# Reshaping a minibinder against ferrous iron transport protein A

Let's begin with a phenylalanine, the only aromatic residue in our binding site on ferrous iron transport protein A from Eubacteriales. It shares that site with an exposed strand edge and a largely hydrophobic helix face. Facing them is a 92-residue minibinder.

Here is the target: MNCTLDTLMQGKRGLVTELYTQGAMRRRLMDLGITPGTQIEALFRGTRGGMTAYLIRGTVIALRPEDARAVRVQTCENTSGAHENTSR

And our starting binder: SPDNLYLKIRVGDEEFLVPLASPPRRRRRDRTIFRVKVLGRSEDGEVFDLDFVVEISPDGTLTPRRRATGDDPRARDARVEAITAEEALRAQ

Backbone model:
Amino acid sequence: MNCTLDTLMQGKRGLVTELYTQGAMRRRLMDLGITPGTQIEALFRGTRGGMTAYLIRGTVIALRPEDARAVRVQTCENTSGAHENTSR
Amino acid sequence: SPDNLYLKIRVGDEEFLVPLASPPRRRRRDRTIFRVKVLGRSEDGEVFDLDFVVEISPDGTLTPRRRATGDDPRARDARVEAITAEEALRAQ
């Protein structure tokens, strides 16, 4: 399931797929480790426009909703891991 | 217990909360340390980041401190405070 990072529920994890921002903001997000292929967990979701704390590669990063909205994530659904095909 | 505490961080007119119980902690000798980075925006749209460290002593004492970041003057005005979960709910 694909969503924007600002909609990720507290305690849930997502995999960054894409950034919908340009220029200095894009570079800063990537410098903070928000890059395609990185796992993000929402730690404390702010209400009424407050910042949300995210866990990224062992560091807590706080983002405003409008900045988090620029980050596309794929959430983990309740599917078993990939099955290997028969060997041979 | 740090499970019931949050960091309240203020930068100018902006405020946000970081739960102390959720992030993985890094150990350093007999202390627990975690880092928080804040991505902020000035009124003119310039992006900046602030870097904070919280140390948790073996006896459970919390020592929040700001790390210096670049030339941004807002980093010098940032304030860090540890608050209870009850206070955090009222502050949202």

Every structure and binding outcome here comes from computation, not measurement.

Our phenylalanine is target F44, touched at the start by binder Y6, L17, P19 and Q92. The binder's fourth strand pairs with the backbone of target V60 and A62 and sets L39 against the helix. Binder E14 and R41 form salt bridges with target R64 and D67, respectively.

We compare each mutant with the reference, meaning the best design so far. Changes are always in the binder, and carry forward only when a mutant becomes the reference.

## 1. R25A, D49M

R25A with D49M gives a better predicted binder, our new reference. Loop position 25 makes no lasting contact either way. On the fifth strand, D49 only grazes target R28, whereas M49 rests against target L32, so added hydrophobic contact is the likely benefit.

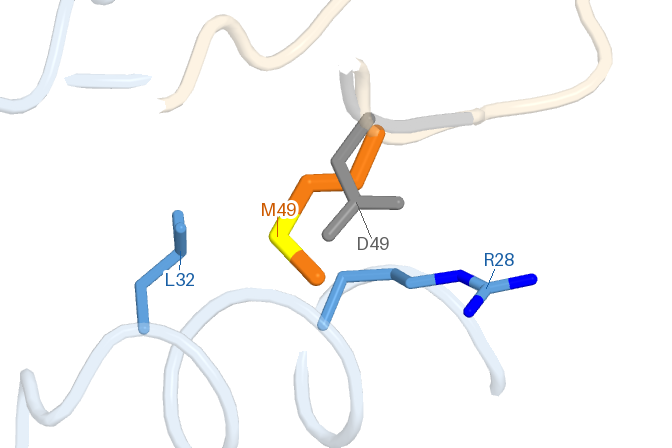
D49M beside target R28 and L32, with the old side chain gray, the new orange and target residues blue. In every panel, a dashed line is a polar contact in that particular model; the description keeps to bonds found in a majority of the models.

## 2. F16E, R41N, A88M

With F16E, R41N and A88M, predicted binding is much weaker. The binder shifts, and second-strand position 16 trades packing on target A62 for a salt bridge to R64. Binder E14 and position 41 lose their bridges, and helix position 88 leaves target F44. One new charge pair apparently cannot cover those losses.

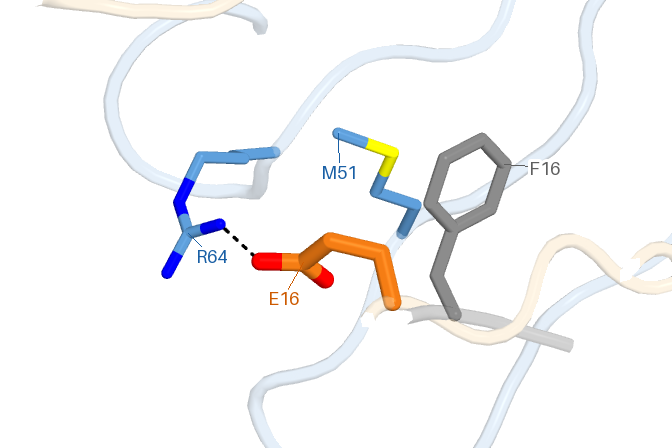
F16E near target M51 and R64, with the old binder overlaid on the new pose.

## 3. V36K, L39V, Q92S

Together, V36K, L39V and Q92S greatly impair predicted binding. The mutant cannot be placed reliably, so we reason from the reference. There, L39 reaches target M25, R28, L32, L63 and D67, a pocket that the shorter valine may underfill.

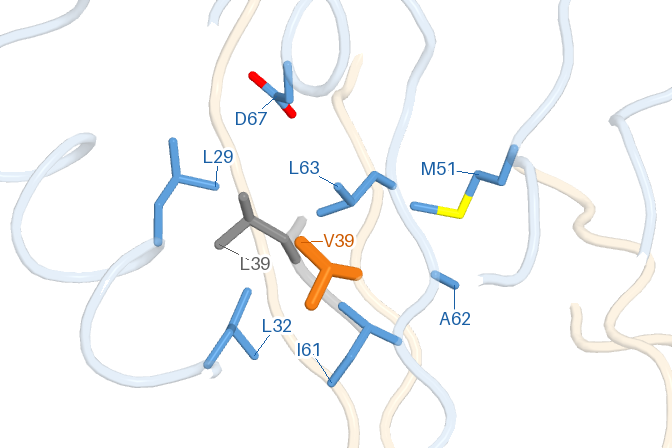
L39V overlaid on the earlier pose, near target L29, L32 and L63.

## 4. F16Y, P24R, R29G

Predicted binding is stronger with F16Y, P24R and R29G, and we keep all three. Y16 holds on to target M51 and exchanges A62 for R64. Neither new loop residue has a steady partner, and position 24 gives up target L55 and V60. With the whole binder shifting, the contacts offer no clear explanation.

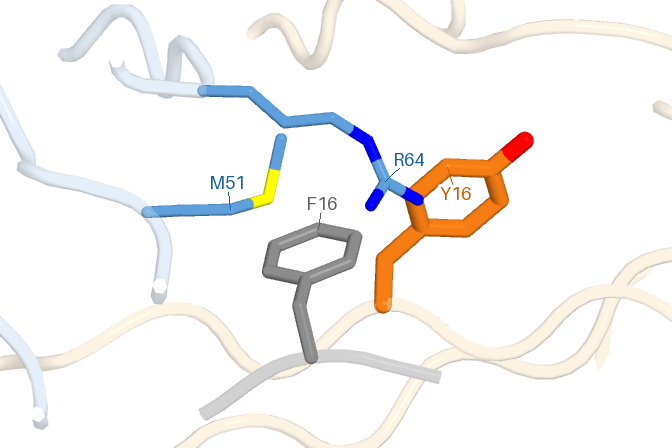
F16Y beside target M51 and R64, with the old binder overlaid on the new pose.

## 5. Y6F, Y16V, S42E

Now take Y6F, Y16V and S42E, which improve predicted binding and become part of the reference. The pose moves again, taking first-strand position 6 from target G46 to F44. V16 nestles against target M51, A53 and A62, while E42 has no steady contact. Aromatic pairing and a more compact fit may both help.

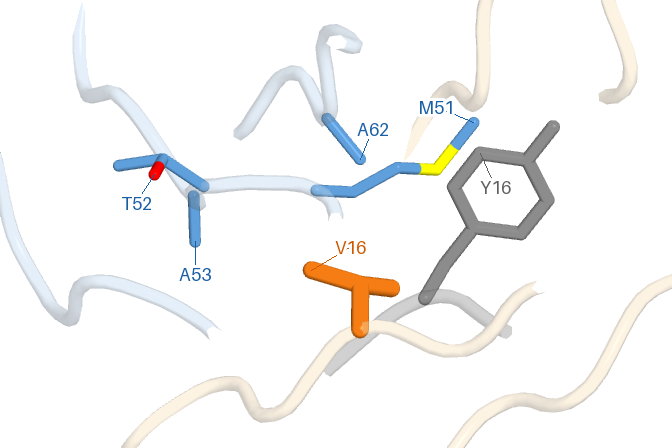
Y16V near target M51, A53 and A62, with the old binder overlaid on the new pose.

## 6. F34Y, L39F

The mutant carrying F34Y and L39F is a poorer predicted binder. On the fourth strand, Y34 nearly loses target V60. F39 keeps its backbone hydrogen bond and adds target L32 and D67, but binder V47 leaves target A24. Perhaps the ring crowds the pocket: touching more need not mean fitting better.

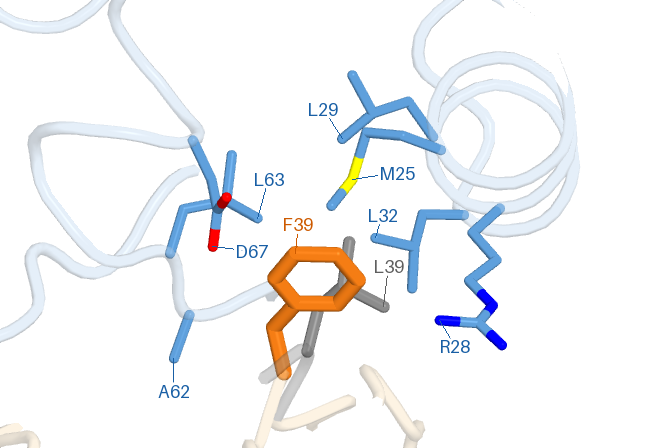
L39F among target M25, R28, L29, L32 and L63.

## 7. P23T, K37W, R41P

P23T, K37W and R41P make a better predicted binder, which takes over as reference. Loop position 23 moves from target L55 to V60. W37 preserves the strand pairing and offers target L32 a broad ring. P41 gives up the salt bridge to target D67, while binder G40 takes over its neighbor's backbone hydrogen bond to target R64. That salt bridge seems dispensable here.

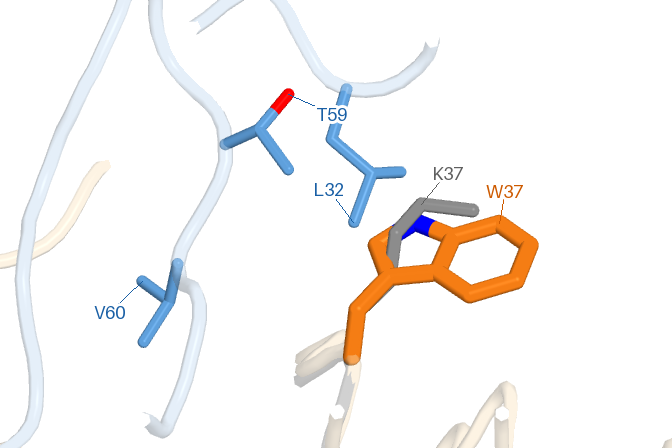
K37W beside target L32, T59 and V60.

## 8. L17V, R35H, V47T

Predicted binding is weaker with L17V, R35H and V47T. All three strand positions keep their partners, so direct contacts explain little. Threonine's hydroxyl may suit the patch at target A24, M25 and R28 less well than valine's methyl. Elsewhere, binder G40 loses its hydrogen bond.

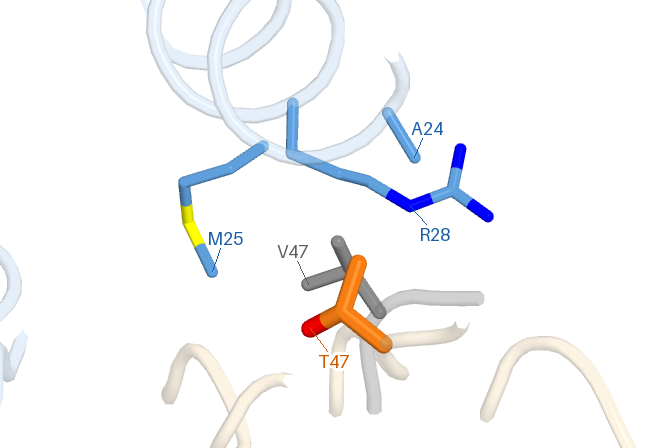
V47T against target A24, M25 and R28.

## 9. R35H, V36S, Q92S

Combine R35H, V36S and Q92S, and we get a far poorer predicted binder. Position 35 stays marginal, and S36 puts a polar group against target V60. At the binder's tail, S92 still touches target F44 but lacks glutamine's hydrogen bonds to target Q10 and the R45 backbone. Either serine could be costly.

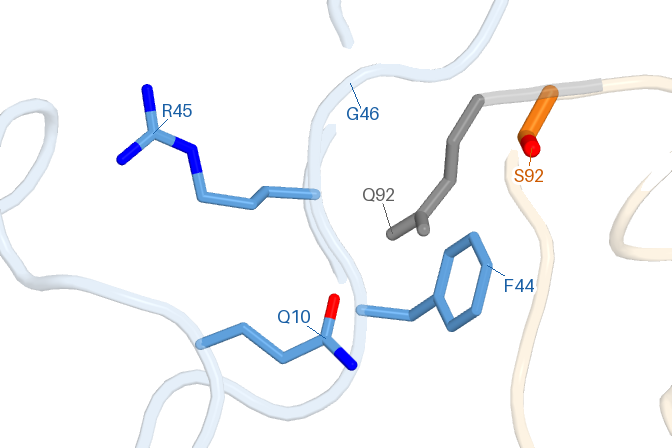
Q92S near target Q10, F44 and R45.

## 10. E14D, V36E, A91L

E14D, V36E and A91L sharply impair predicted binding. D14 retains the salt bridge to target R64, and helix position 91 still only brushes target T47. Suspicion falls on E36, whose charge is a poor match for target V60. It almost loses that contact, and binder T23 and F34 let go too.

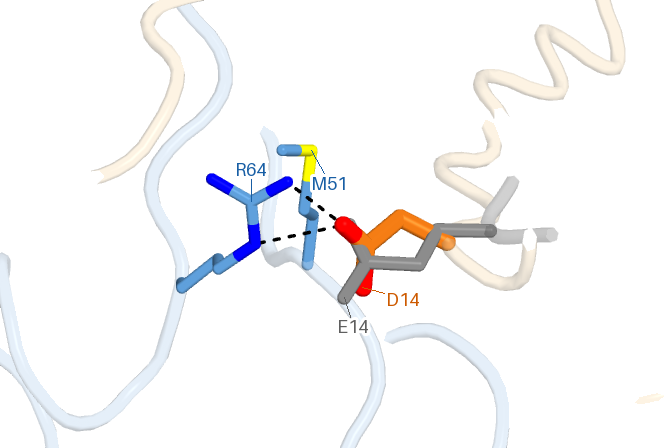
E14D beside target M51 and R64.

## 11. P19L, A88F, Q92L

With P19L, A88F and Q92L, predicted binding is far weaker. Second-strand position 19 loses target L43 and F44. F88 and L92 both touch target F44, but the tail's hydrogen bonds vanish, and binder F6 and L17 leave the ring. Extra bulk may disrupt this cluster.

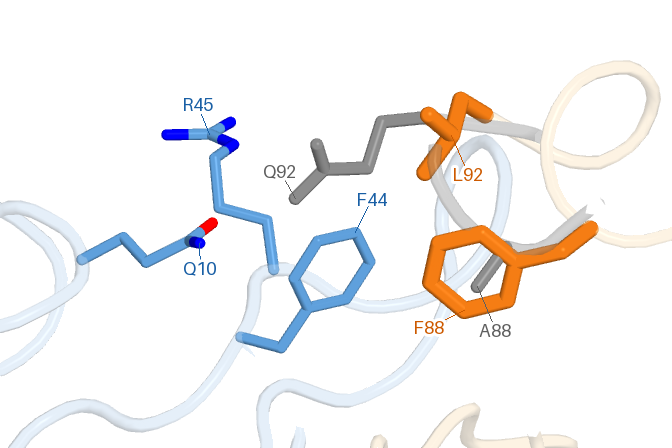
Q92L and A88F around target Q10, F44 and R45.

## 12. E14D, V47L, T69A

Next come E14D, V47L and T69A, yielding a much poorer predicted binder. D14 again keeps its bridge, and loop position 69 has no steady partner. L47 loses target A24, while binder L39 loses target R28 and L29. The longer side chain at 47 may unsettle packing along the helix.

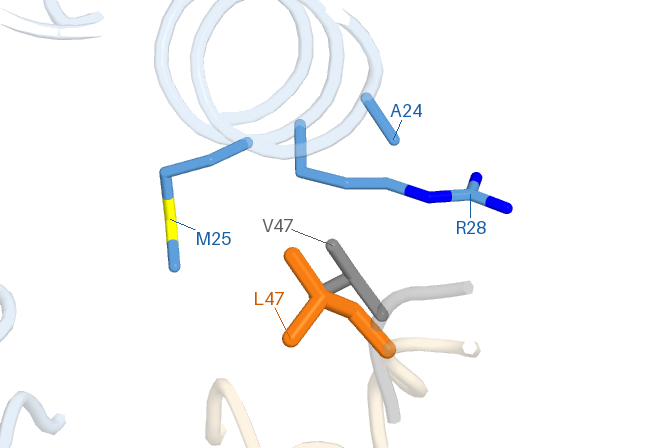
V47L against target A24, M25 and R28.

## 13. V16D, R35H

V16D plus R35H severely impairs predicted binding, and no dependable arrangement emerges. In the reference, R35 hardly meets the target, whereas V16 sits against target M51, A53 and A62. The cost of burying a carboxylate there is the likelier cause.

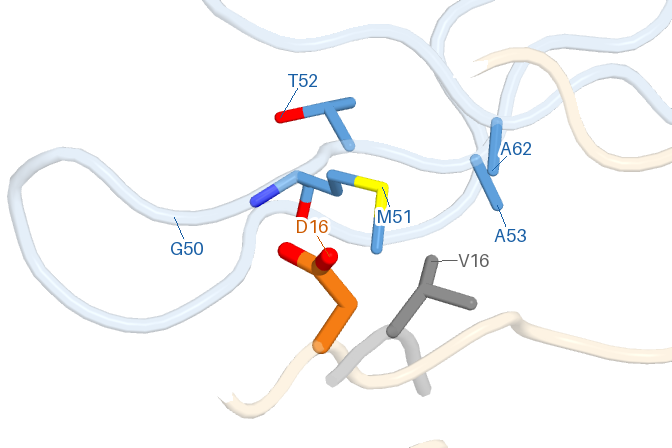
V16D overlaid on the earlier pose, near target M51, A53 and A62.

## 14. E14R, V16F, P41R

For E14R, V16F and P41R, predicted binding is much weaker, and the binder's placement is uncertain. Earlier references accommodate both F16 and R41, which points tentatively to R14. It would put a positive charge opposite target R64.

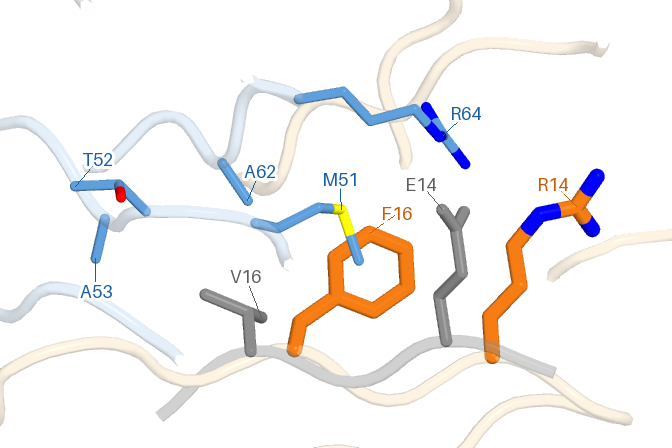
V16F and E14R overlaid on the earlier pose, near target M51, A62 and R64.

## 15. E14K, A88V, Q92R

The E14K, A88V and Q92R mutant is a far poorer predicted binder, with no trustworthy structure to inspect. Lysine might repel target R64, while the larger residues at 88 and 92 might disturb the fit around target F44 and Q10.

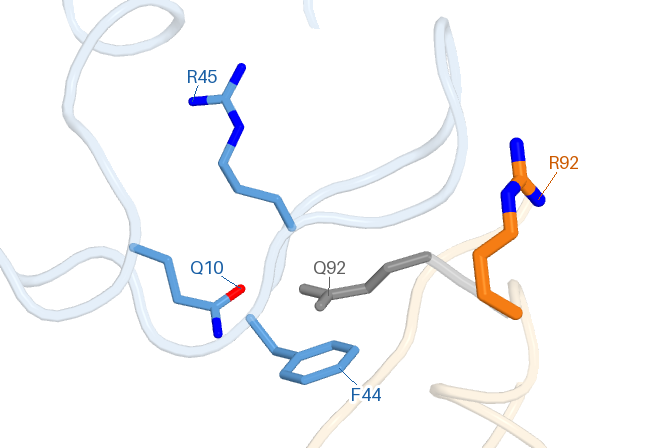
Q92R overlaid on the earlier pose, beside target Q10, F44 and R45.

## 16. E42R, M49P, Q92F

E42R, M49P and Q92F leave predicted binding far weaker. Fourth-strand position 42 swaps packing on target M25 for a salt bridge to D67. P49 loses target R28 and L32 and, lacking a backbone NH, may distort its own strand. F92 lies against target F44 and R45 without glutamine's hydrogen bonds.

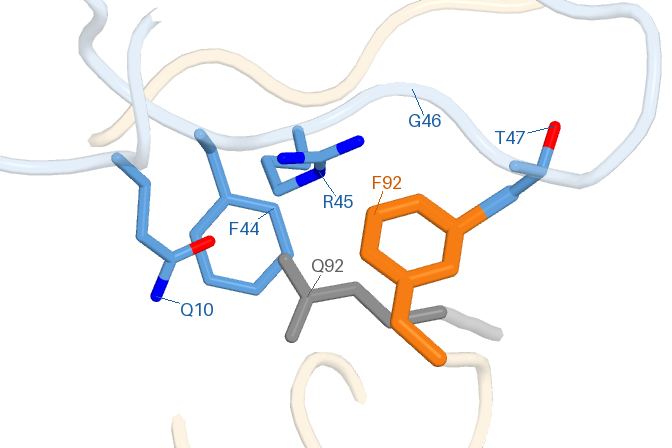
Q92F near target Q10, F44 and R45.

## 17. E14K, L39F, M49E

Introducing E14K, L39F and M49E greatly impairs predicted binding. K14 loses the bridge to target R64, and F39 loses backbone hydrogen bonds to target A62 and R64. E49 pairs with target R28 but abandons L32. Once more, a new salt bridge seems unable to offset the losses around it.

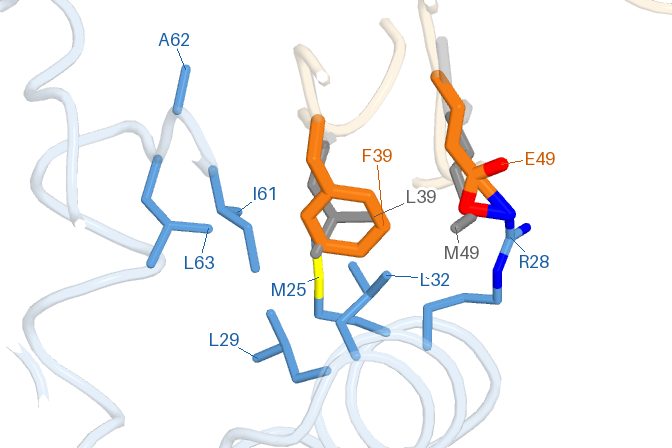
L39F and M49E against target M25, R28, L29 and L32.

## What this target wants

The overall best is mutant 7, a far better predicted binder than the start, with a confidently modelled interface. It carries Y6F, F16V, P23T, P24R, R25A, R29G, K37W, R41P, S42E and D49M.

Its sequence is: SPDNLFLKIRVGDEEVLVPLASTRARRRGDRTIFRVWVLGPEEDGEVFMLDFVVEISPDGTLTPRRRATGDDPRARDARVEAITAEEALRAQ

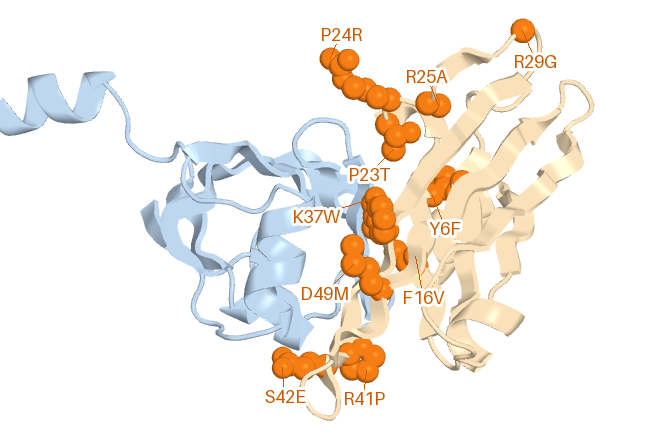
The final complex, with the target pale blue, the binder pale orange and side chains that differ from the start as orange spheres.

Because the changes come in groups, what we take away about single positions is inference. The predictions favor a fourth strand that pairs with target V60 and A62 through the backbone of binder 37 and 39. Against the target helix, they favor hydrophobic side chains of fitting size: W37, L39, V47 and M49. Binder V16 and V36 suit the nonpolar strand surface, with E14 opposite target R64.

They disfavor mutants with charge at 16, polar residues at 36, positive charge at 14, resized side chains at 39 or 47, or proline or glutamate at 49.

That brings us back to target F44. The predictions favor surrounding it with binder F6, L17, P19, a small A88 and L89, while Q92 both touches the ring and hydrogen-bonds beside it.